Substitutions in an antibody Fv against a ChrR-like cupin

The target was a ChrR-like cupin domain-containing protein: MIPYKRYGEKTNDLSWLPISKDNDCKYEVYLIKFDPGSSSNFHRHNGNEEFYVIDGELIDDDGKIFKTGDYVKFGKGSEHSSYSKIGCKLLVILYGGTNEILE

The starting Fv, with VH and VL each numbered sequentially, was: VH: QVQLVQSGAEVKKPGSSVKVSCKASGYNFTDSMISWVRQAPGQGLEWMGRITIITGSTNYAQKFQGRVTITADKSTSTAYMELSSLRSEDTAVYYCARDSLDYSDPDDGVYWGQGTTVTVSS VL: QSVLTQPPSASGTPGQRVTISCSGSSSKIGLHGVNWYQQLPGTAPKLLIYDNNKRSRGVPDRFSGSKSGTSASLAISGLQSEDEADYYCAALYVSRNVEVFGGGIKLTVL

All structures and binding outcomes described here were predicted by computation, and none was measured.

The first step changed VH Thr55 to Trp and VL Tyr93 to Phe. The threonine had grazed target Pro36, and the tyrosine had hydrogen-bonded to target Glu103. The modelled interface deteriorated, so the starting design remained the incumbent, the best design so far. The variant could not be placed reliably on the target. Either the added bulk or the missing hydroxyl could have been responsible.

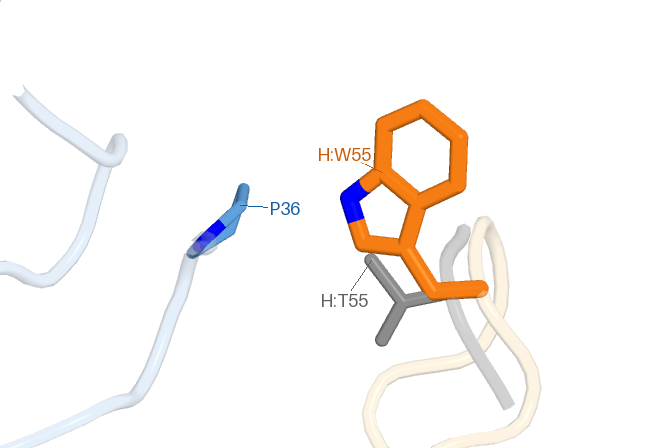
VH Thr55 to Trp near target Pro36, overlaid on the earlier pose, with the old side chain gray, the new one orange and the target blue. Only one of the repeated predictions is pictured each time, with dashes for its possible hydrogen bonds; the text counts only contacts that most of the models share.

Next came VH Asp99 to Glu and VH Asp108 to Tyr, replacing aspartates that each formed a salt bridge with target Lys85. The pair improved the modelled interface and was carried forward. Glu99 kept its salt bridge and also packed against the lysine, while Tyr108 hydrogen-bonded to it. VH Met33 and Leu101 closed in on the same lysine, although VH Tyr103 left target Ile59. Enclosing the lysine's hydrocarbon stem while still pairing its charge probably helped, but neither substitution was tested alone.

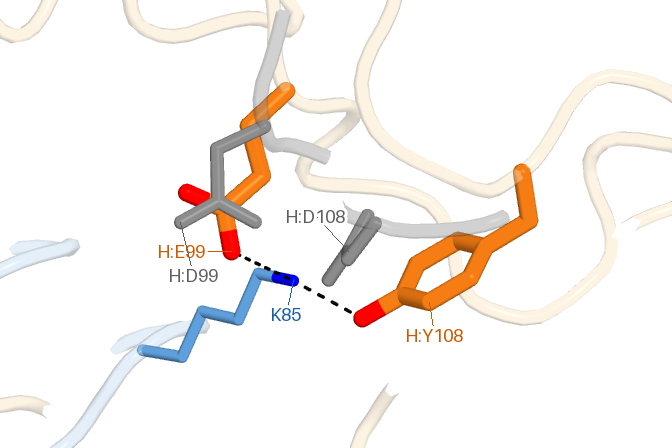
VH Asp99 to Glu and VH Asp108 to Tyr, with target Lys85.

Changing VH Tyr108 to Asn then replaced that hydrogen-bond partner of target Lys85. The modelled interface held about level, and the incumbent kept its tyrosine. Asn108 only brushed the lysine, while VH Ile54 reached target Pro36 and VL Lys28 formed a salt bridge with target Glu79. Either the tyrosine's bond mattered little or these gains offset its loss.

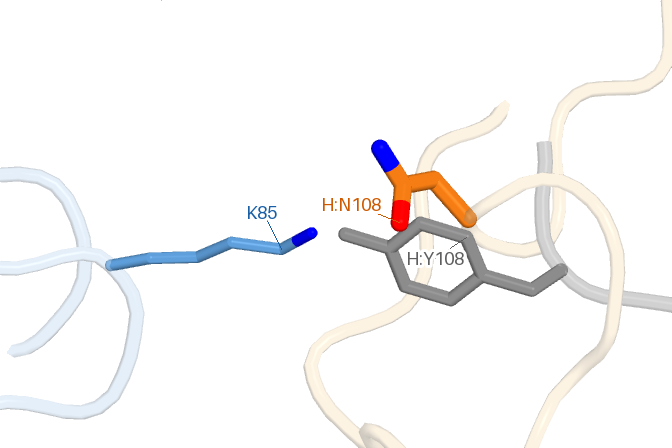
VH Tyr108 to Asn beside target Lys85, with the old binder overlaid on the new pose.

The following step combined VH Tyr108 to Phe, removing the hydroxyl beside target Lys85, with VL Leu92 to Phe, where leucine lay against target Tyr83. The modelled interface deteriorated. Phe92 still met Tyr83, but Phe108 scarcely reached the lysine. Despite some new packing elsewhere, VH Ser100 lost its backbone hydrogen bond to target Lys85, VL Ser95 left target Phe42, and VL Arg96 lost its salt bridge to target Glu103. Since VH position 108 had tolerated asparagine, crowding at VL position 92 was a plausible, unproven cause.

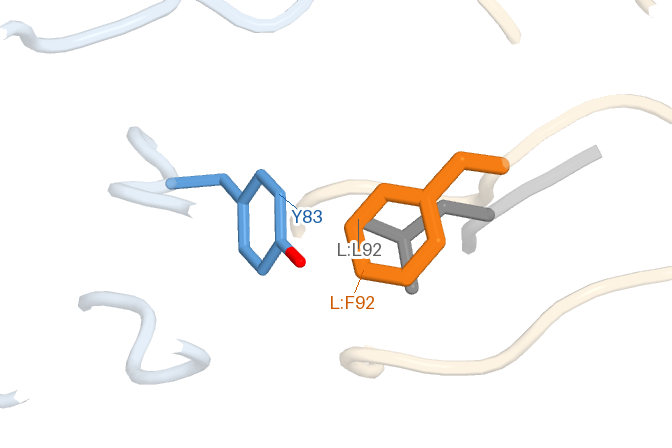
VL Leu92 to Phe, with target Tyr83.

VH Met33 to Val altered a side chain resting against target Lys85. A large deterioration of the modelled interface followed, and no dependable pose emerged. Short, branched valine probably could not reach along the lysine as flexible methionine had.

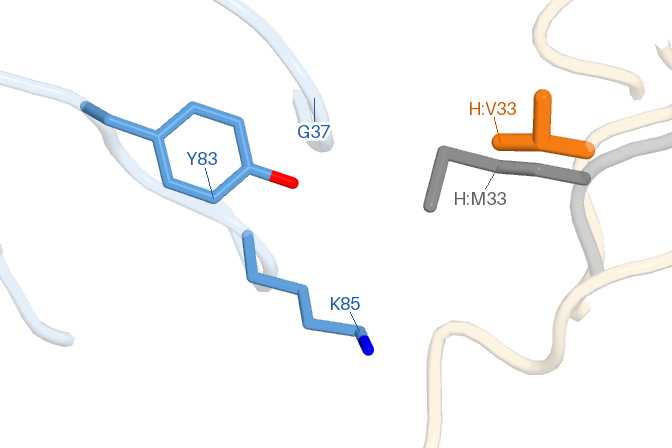
VH Met33 to Val, with target Gly37, Tyr83 and Lys85.

VL His32 to Trp and VL Leu92 to Trp were made together, at residues touching target Ile59 and Tyr83, respectively. Here the modelled interface deteriorated. Trp32 spread across target Ile59, Ile65 and Lys85, and Trp92 stayed on Tyr83. New hydrogen bonds appeared, but backbone-mediated ones from VH Ser100, VL Val94 and VL Asn97 to target Lys85, Ser39 and Gly37 disappeared. The large rings may have pushed the loops out of register.

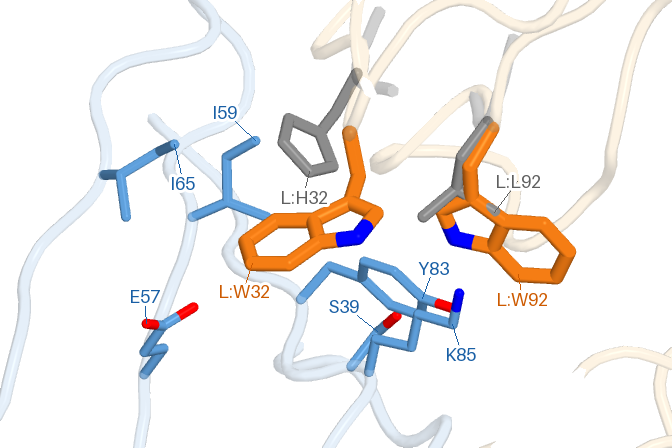
VL His32 to Trp and VL Leu92 to Trp near target Ile59, Ile65, Tyr83 and Lys85, with the old binder overlaid on the new pose.

Another step changed VL Asn97 to Ser. The asparagine had hydrogen-bonded to the backbone of target Gly37 and leaned on target Ser39. The modelled interface deteriorated sharply, leaving the binder's placement uncertain. Serine can also form hydrogen bonds, but it was probably too short to span this gap.

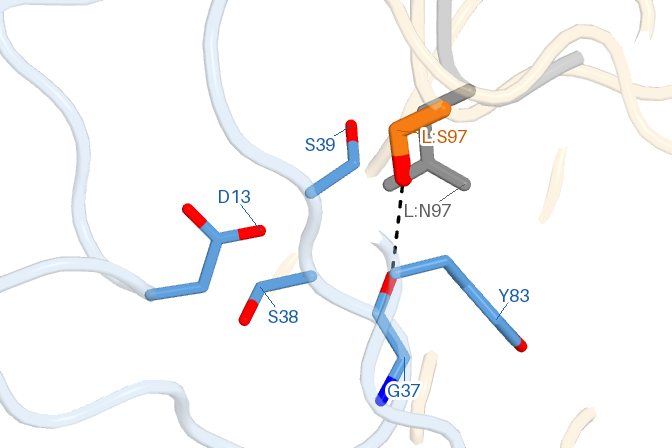
VL Asn97 to Ser, with target Gly37, Ser38 and Ser39.

VH Leu101 to Trp was paired with VL Arg96 to Lys. The leucine had flanked target Lys85, and the arginine had formed a salt bridge with target Glu103. The result was a poorer modelled interface. Trp101 covered target Pro36, Lys85 and Ile86, but VH Met33, Arg50 and Thr52 lost their holds on that region, and VL Lys96 hardly met Glu103. Tryptophan may have displaced its neighbors, while lysine kept the charge without arginine's reach.

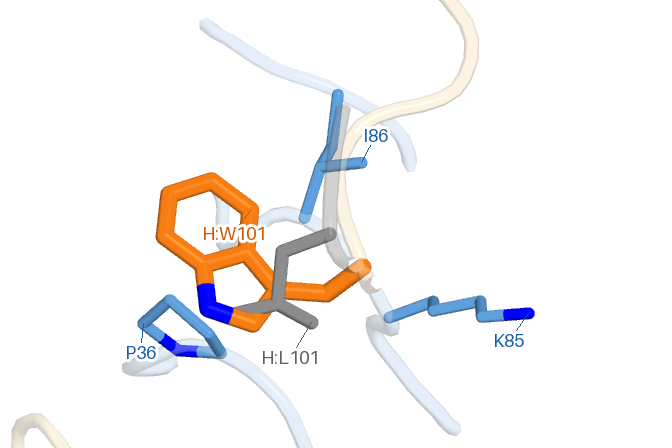
VH Leu101 to Trp, with target Pro36, Lys85 and Ile86.

The next substitutions were VL Leu92 to Met and VL Ser95 to His. Leucine had touched target Tyr83, while serine had sat against target Phe42, with a hydrogen bond to target Glu103 and a backbone one to target Ser81. The modelled interface deteriorated greatly. No trustworthy pose was available to explain why, though histidine may not have fitted the serine's small niche.

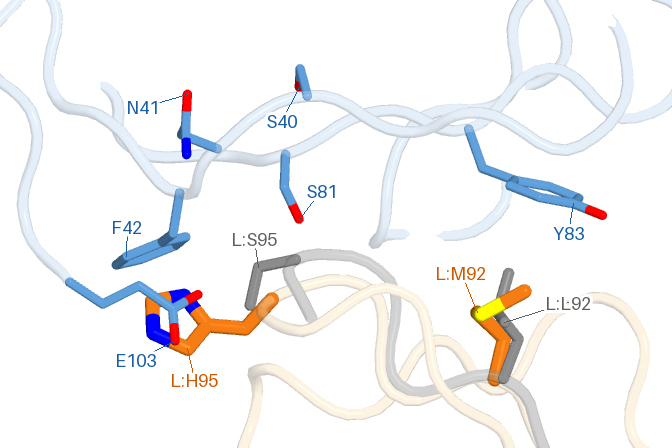
VL Ser95 to His and VL Leu92 to Met near target Phe42, Ser81, Tyr83 and Glu103, overlaid on the earlier pose.

VL Ser95 to Tyr altered that same serine, this time alongside VH Arg50 to His, where arginine had hydrogen-bonded to the backbone of target Gly37. Again the modelled interface deteriorated severely, with no settled pose. Histidine was probably too short to replace the arginine, and tyrosine may have been too large for the serine's site, but the effects could not be separated.

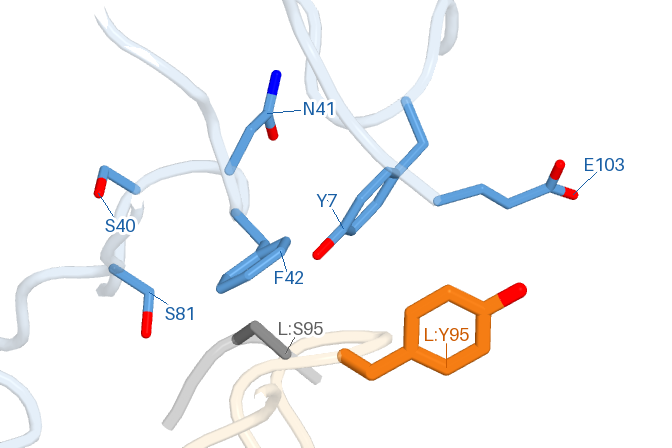
VL Ser95 to Tyr, with target Phe42, Ser81 and Glu103.

VH Leu101 to Asn and VH Tyr103 to Trp changed residues lying against target Lys85 and Ile86, respectively. With both in place, the modelled interface deteriorated. Asn101 touched target Pro36 and hydrogen-bonded to the Lys85 backbone, Trp103 covered Lys85 and Ile86, and VH Ser57 bonded to target Asn12. However, VH Ser100 lost its backbone hydrogen bond to Lys85. That loss had accompanied earlier declines, suggesting that the loop's backbone position mattered more than extra contacts.

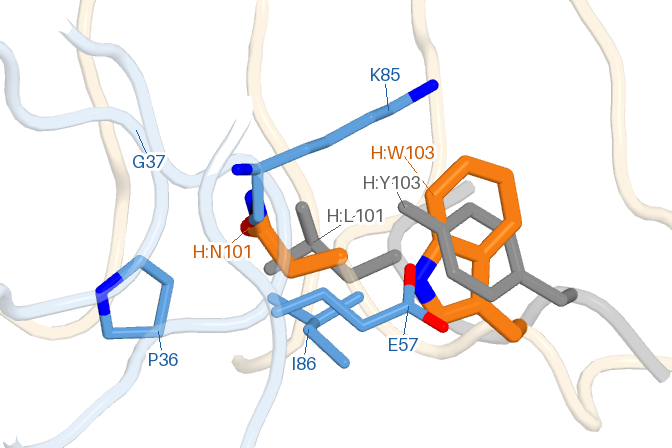
VH Tyr103 to Trp and VH Leu101 to Asn, with target Pro36, Glu57, Lys85 and Ile86.

VL His32 to Ile replaced a ring that touched target Ile59. The modelled interface improved, and this variant became the incumbent. Ile32 kept Ile59 and also packed against target Asp61 and Tyr83, while VL Val94 gave up its own contact with Tyr83. A compact, branched hydrocarbon apparently fitted this patch better than the flat, polar histidine.

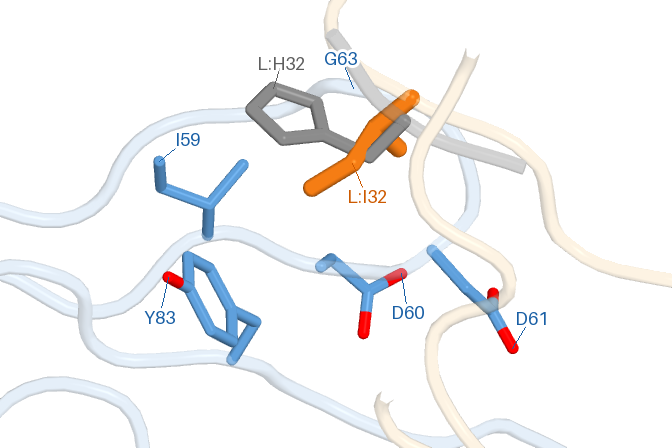
VL His32 to Ile, with target Ile59, Asp61 and Tyr83.

On that background, VL Asn97 to Thr revisited the residue that met the target's Gly37 backbone and Ser39. The modelled interface deteriorated. Thr97 packed against Ser39 and hydrogen-bonded to it, but the bond to Gly37 was gone. Together with the serine result, this suggested that the site needed the reach and geometry of asparagine's amide.

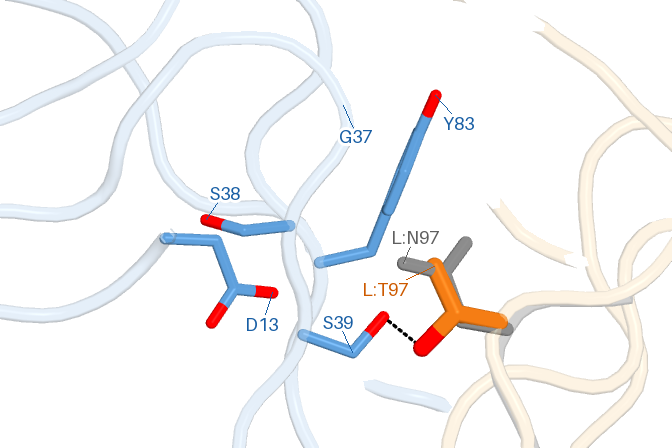
VL Asn97 to Thr, with target Gly37, Ser38 and Ser39.

VH Glu99 to Tyr was then combined with VL Ile32 to Ser. Glutamate had packed against target Lys85 and paired with its charge, while isoleucine had covered target Ile59, Asp61 and Tyr83. The modelled interface deteriorated steeply, and the complex could not be modelled with confidence. Losing the charge, the nonpolar packing or both could have accounted for this.

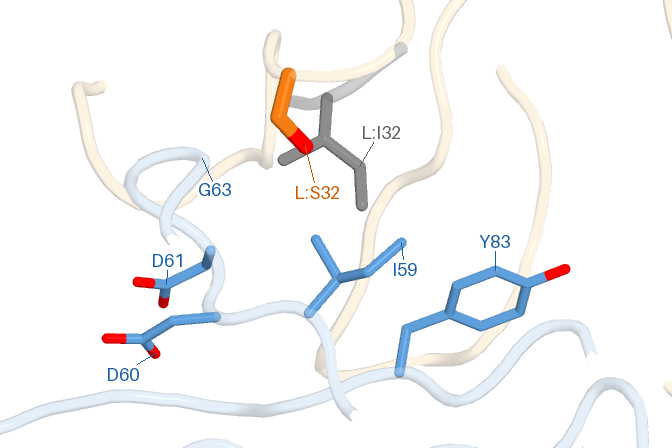
VL Ile32 to Ser, with target Ile59, Asp61 and Tyr83.

VH Asp31 to Asn removed a negative charge from a residue with no consistent target contact. An improvement in the modelled interface followed, and the substitution joined the incumbent. Asn31 made no lasting contact either, so the contacts did not explain the gain. Reduced long-range repulsion from acidic target residues was one possibility.

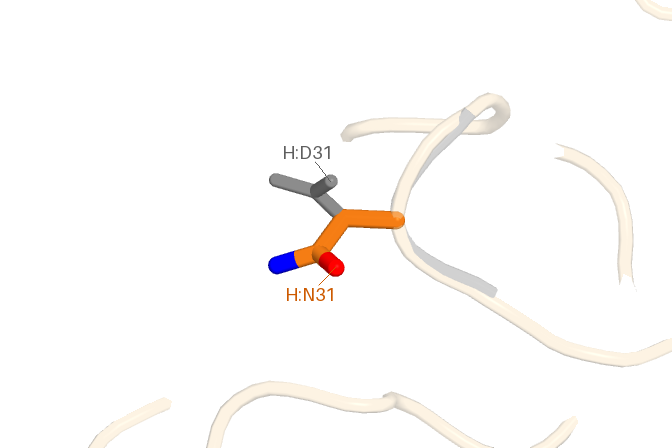
VH Asp31 to Asn, with no target residue close enough to be drawn.

VL Val94 to Glu changed a residue that nestled against target Asp61, Ser81 and Ser82 and made a backbone hydrogen bond to target Ser39. The modelled interface deteriorated drastically, and no credible pose remained. Burying a longer, negatively charged side chain beside Asp61 would probably have brought both crowding and repulsion.

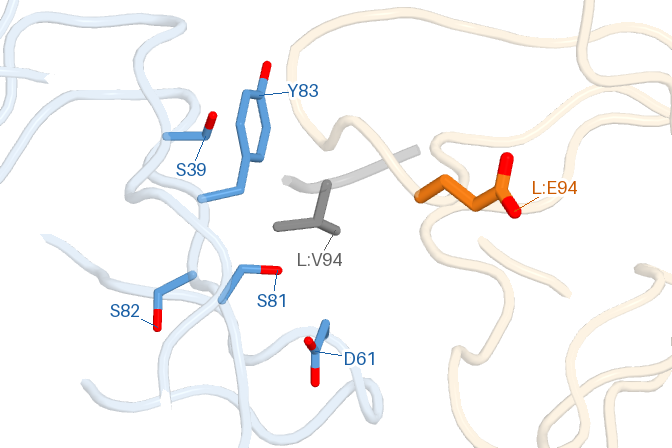
VL Val94 to Glu near target Ser39, Asp61, Ser81 and Ser82, overlaid on the earlier pose.

VH Thr52 to Val exchanged a hydroxyl for a methyl group on a residue resting against target Pro36. The modelled interface was essentially unchanged, and the incumbent kept threonine. Val52 preserved the proline contact, although VL Ser95 lost its hydrogen bond to target Glu103. The similar shapes of threonine and valine probably mattered more here than their polarity.

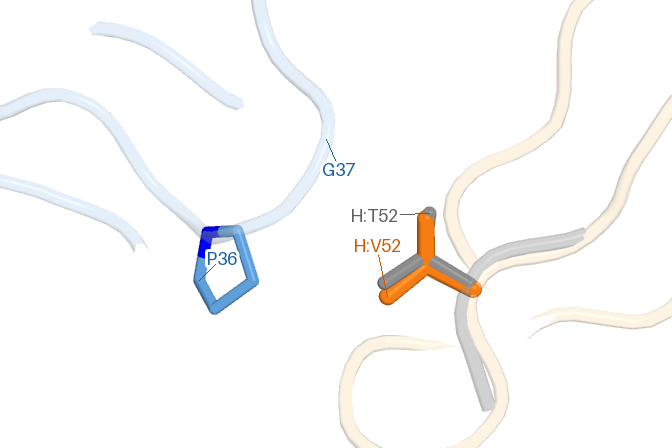
VH Thr52 to Val, with target Pro36 and Gly37.

The best design overall carried VH Asp31 to Asn, VH Asp99 to Glu, VH Asp108 to Tyr and VL His32 to Ile. Its interface was confidently modelled, and its predicted binding ranked far above that of the start. Its sequence was: VH: QVQLVQSGAEVKKPGSSVKVSCKASGYNFTNSMISWVRQAPGQGLEWMGRITIITGSTNYAQKFQGRVTITADKSTSTAYMELSSLRSEDTAVYYCARESLDYSDPDYGVYWGQGTTVTVSS VL: QSVLTQPPSASGTPGQRVTISCSGSSSKIGLIGVNWYQQLPGTAPKLLIYDNNKRSRGVPDRFSGSKSGTSASLAISGLQSEDEADYYCAALYVSRNVEVFGGGIKLTVL

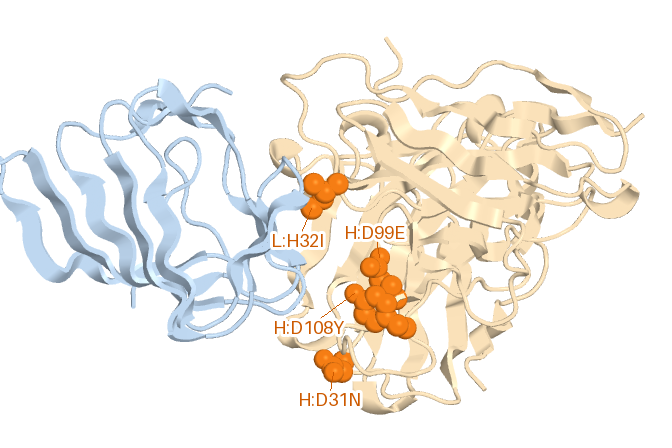
The whole final complex, with the target pale blue, the binder pale orange and side chains that differ from the start as orange spheres.

The predictions favored a binder that surrounded target Lys85 with both charge and packing. VH Glu99 supplied the negative charge, VH Met33 and Leu101 supplied nonpolar side chains, and VH Ser100 added a backbone hydrogen bond. VH position 108 accepted either tyrosine or asparagine. Nearby, a small branched residue at VH position 52 suited target Pro36, and neutral asparagine was preferred to aspartate at VH position 31, outside the direct contacts.

Around target Ile59, Asp61 and Tyr83, the models favored moderately sized aliphatic residues: VL Ile32, Leu92 and Val94. They also favored polar side chains with the reach to meet their partners, namely VL Asn97 and VH Arg50 for the target's Gly37 backbone and VL Arg96 for target Glu103, with small VL Ser95 tucked against target Phe42.

The clearest things to avoid were shortening VH Met33 or VL Asn97 and placing an acid at VL position 94, each of which lowered predicted binding on its own. Large rings at VL positions 32, 92 and 95 or VH position 101 also looked unfavorable, as did replacing either arginine, although that evidence came only from paired substitutions.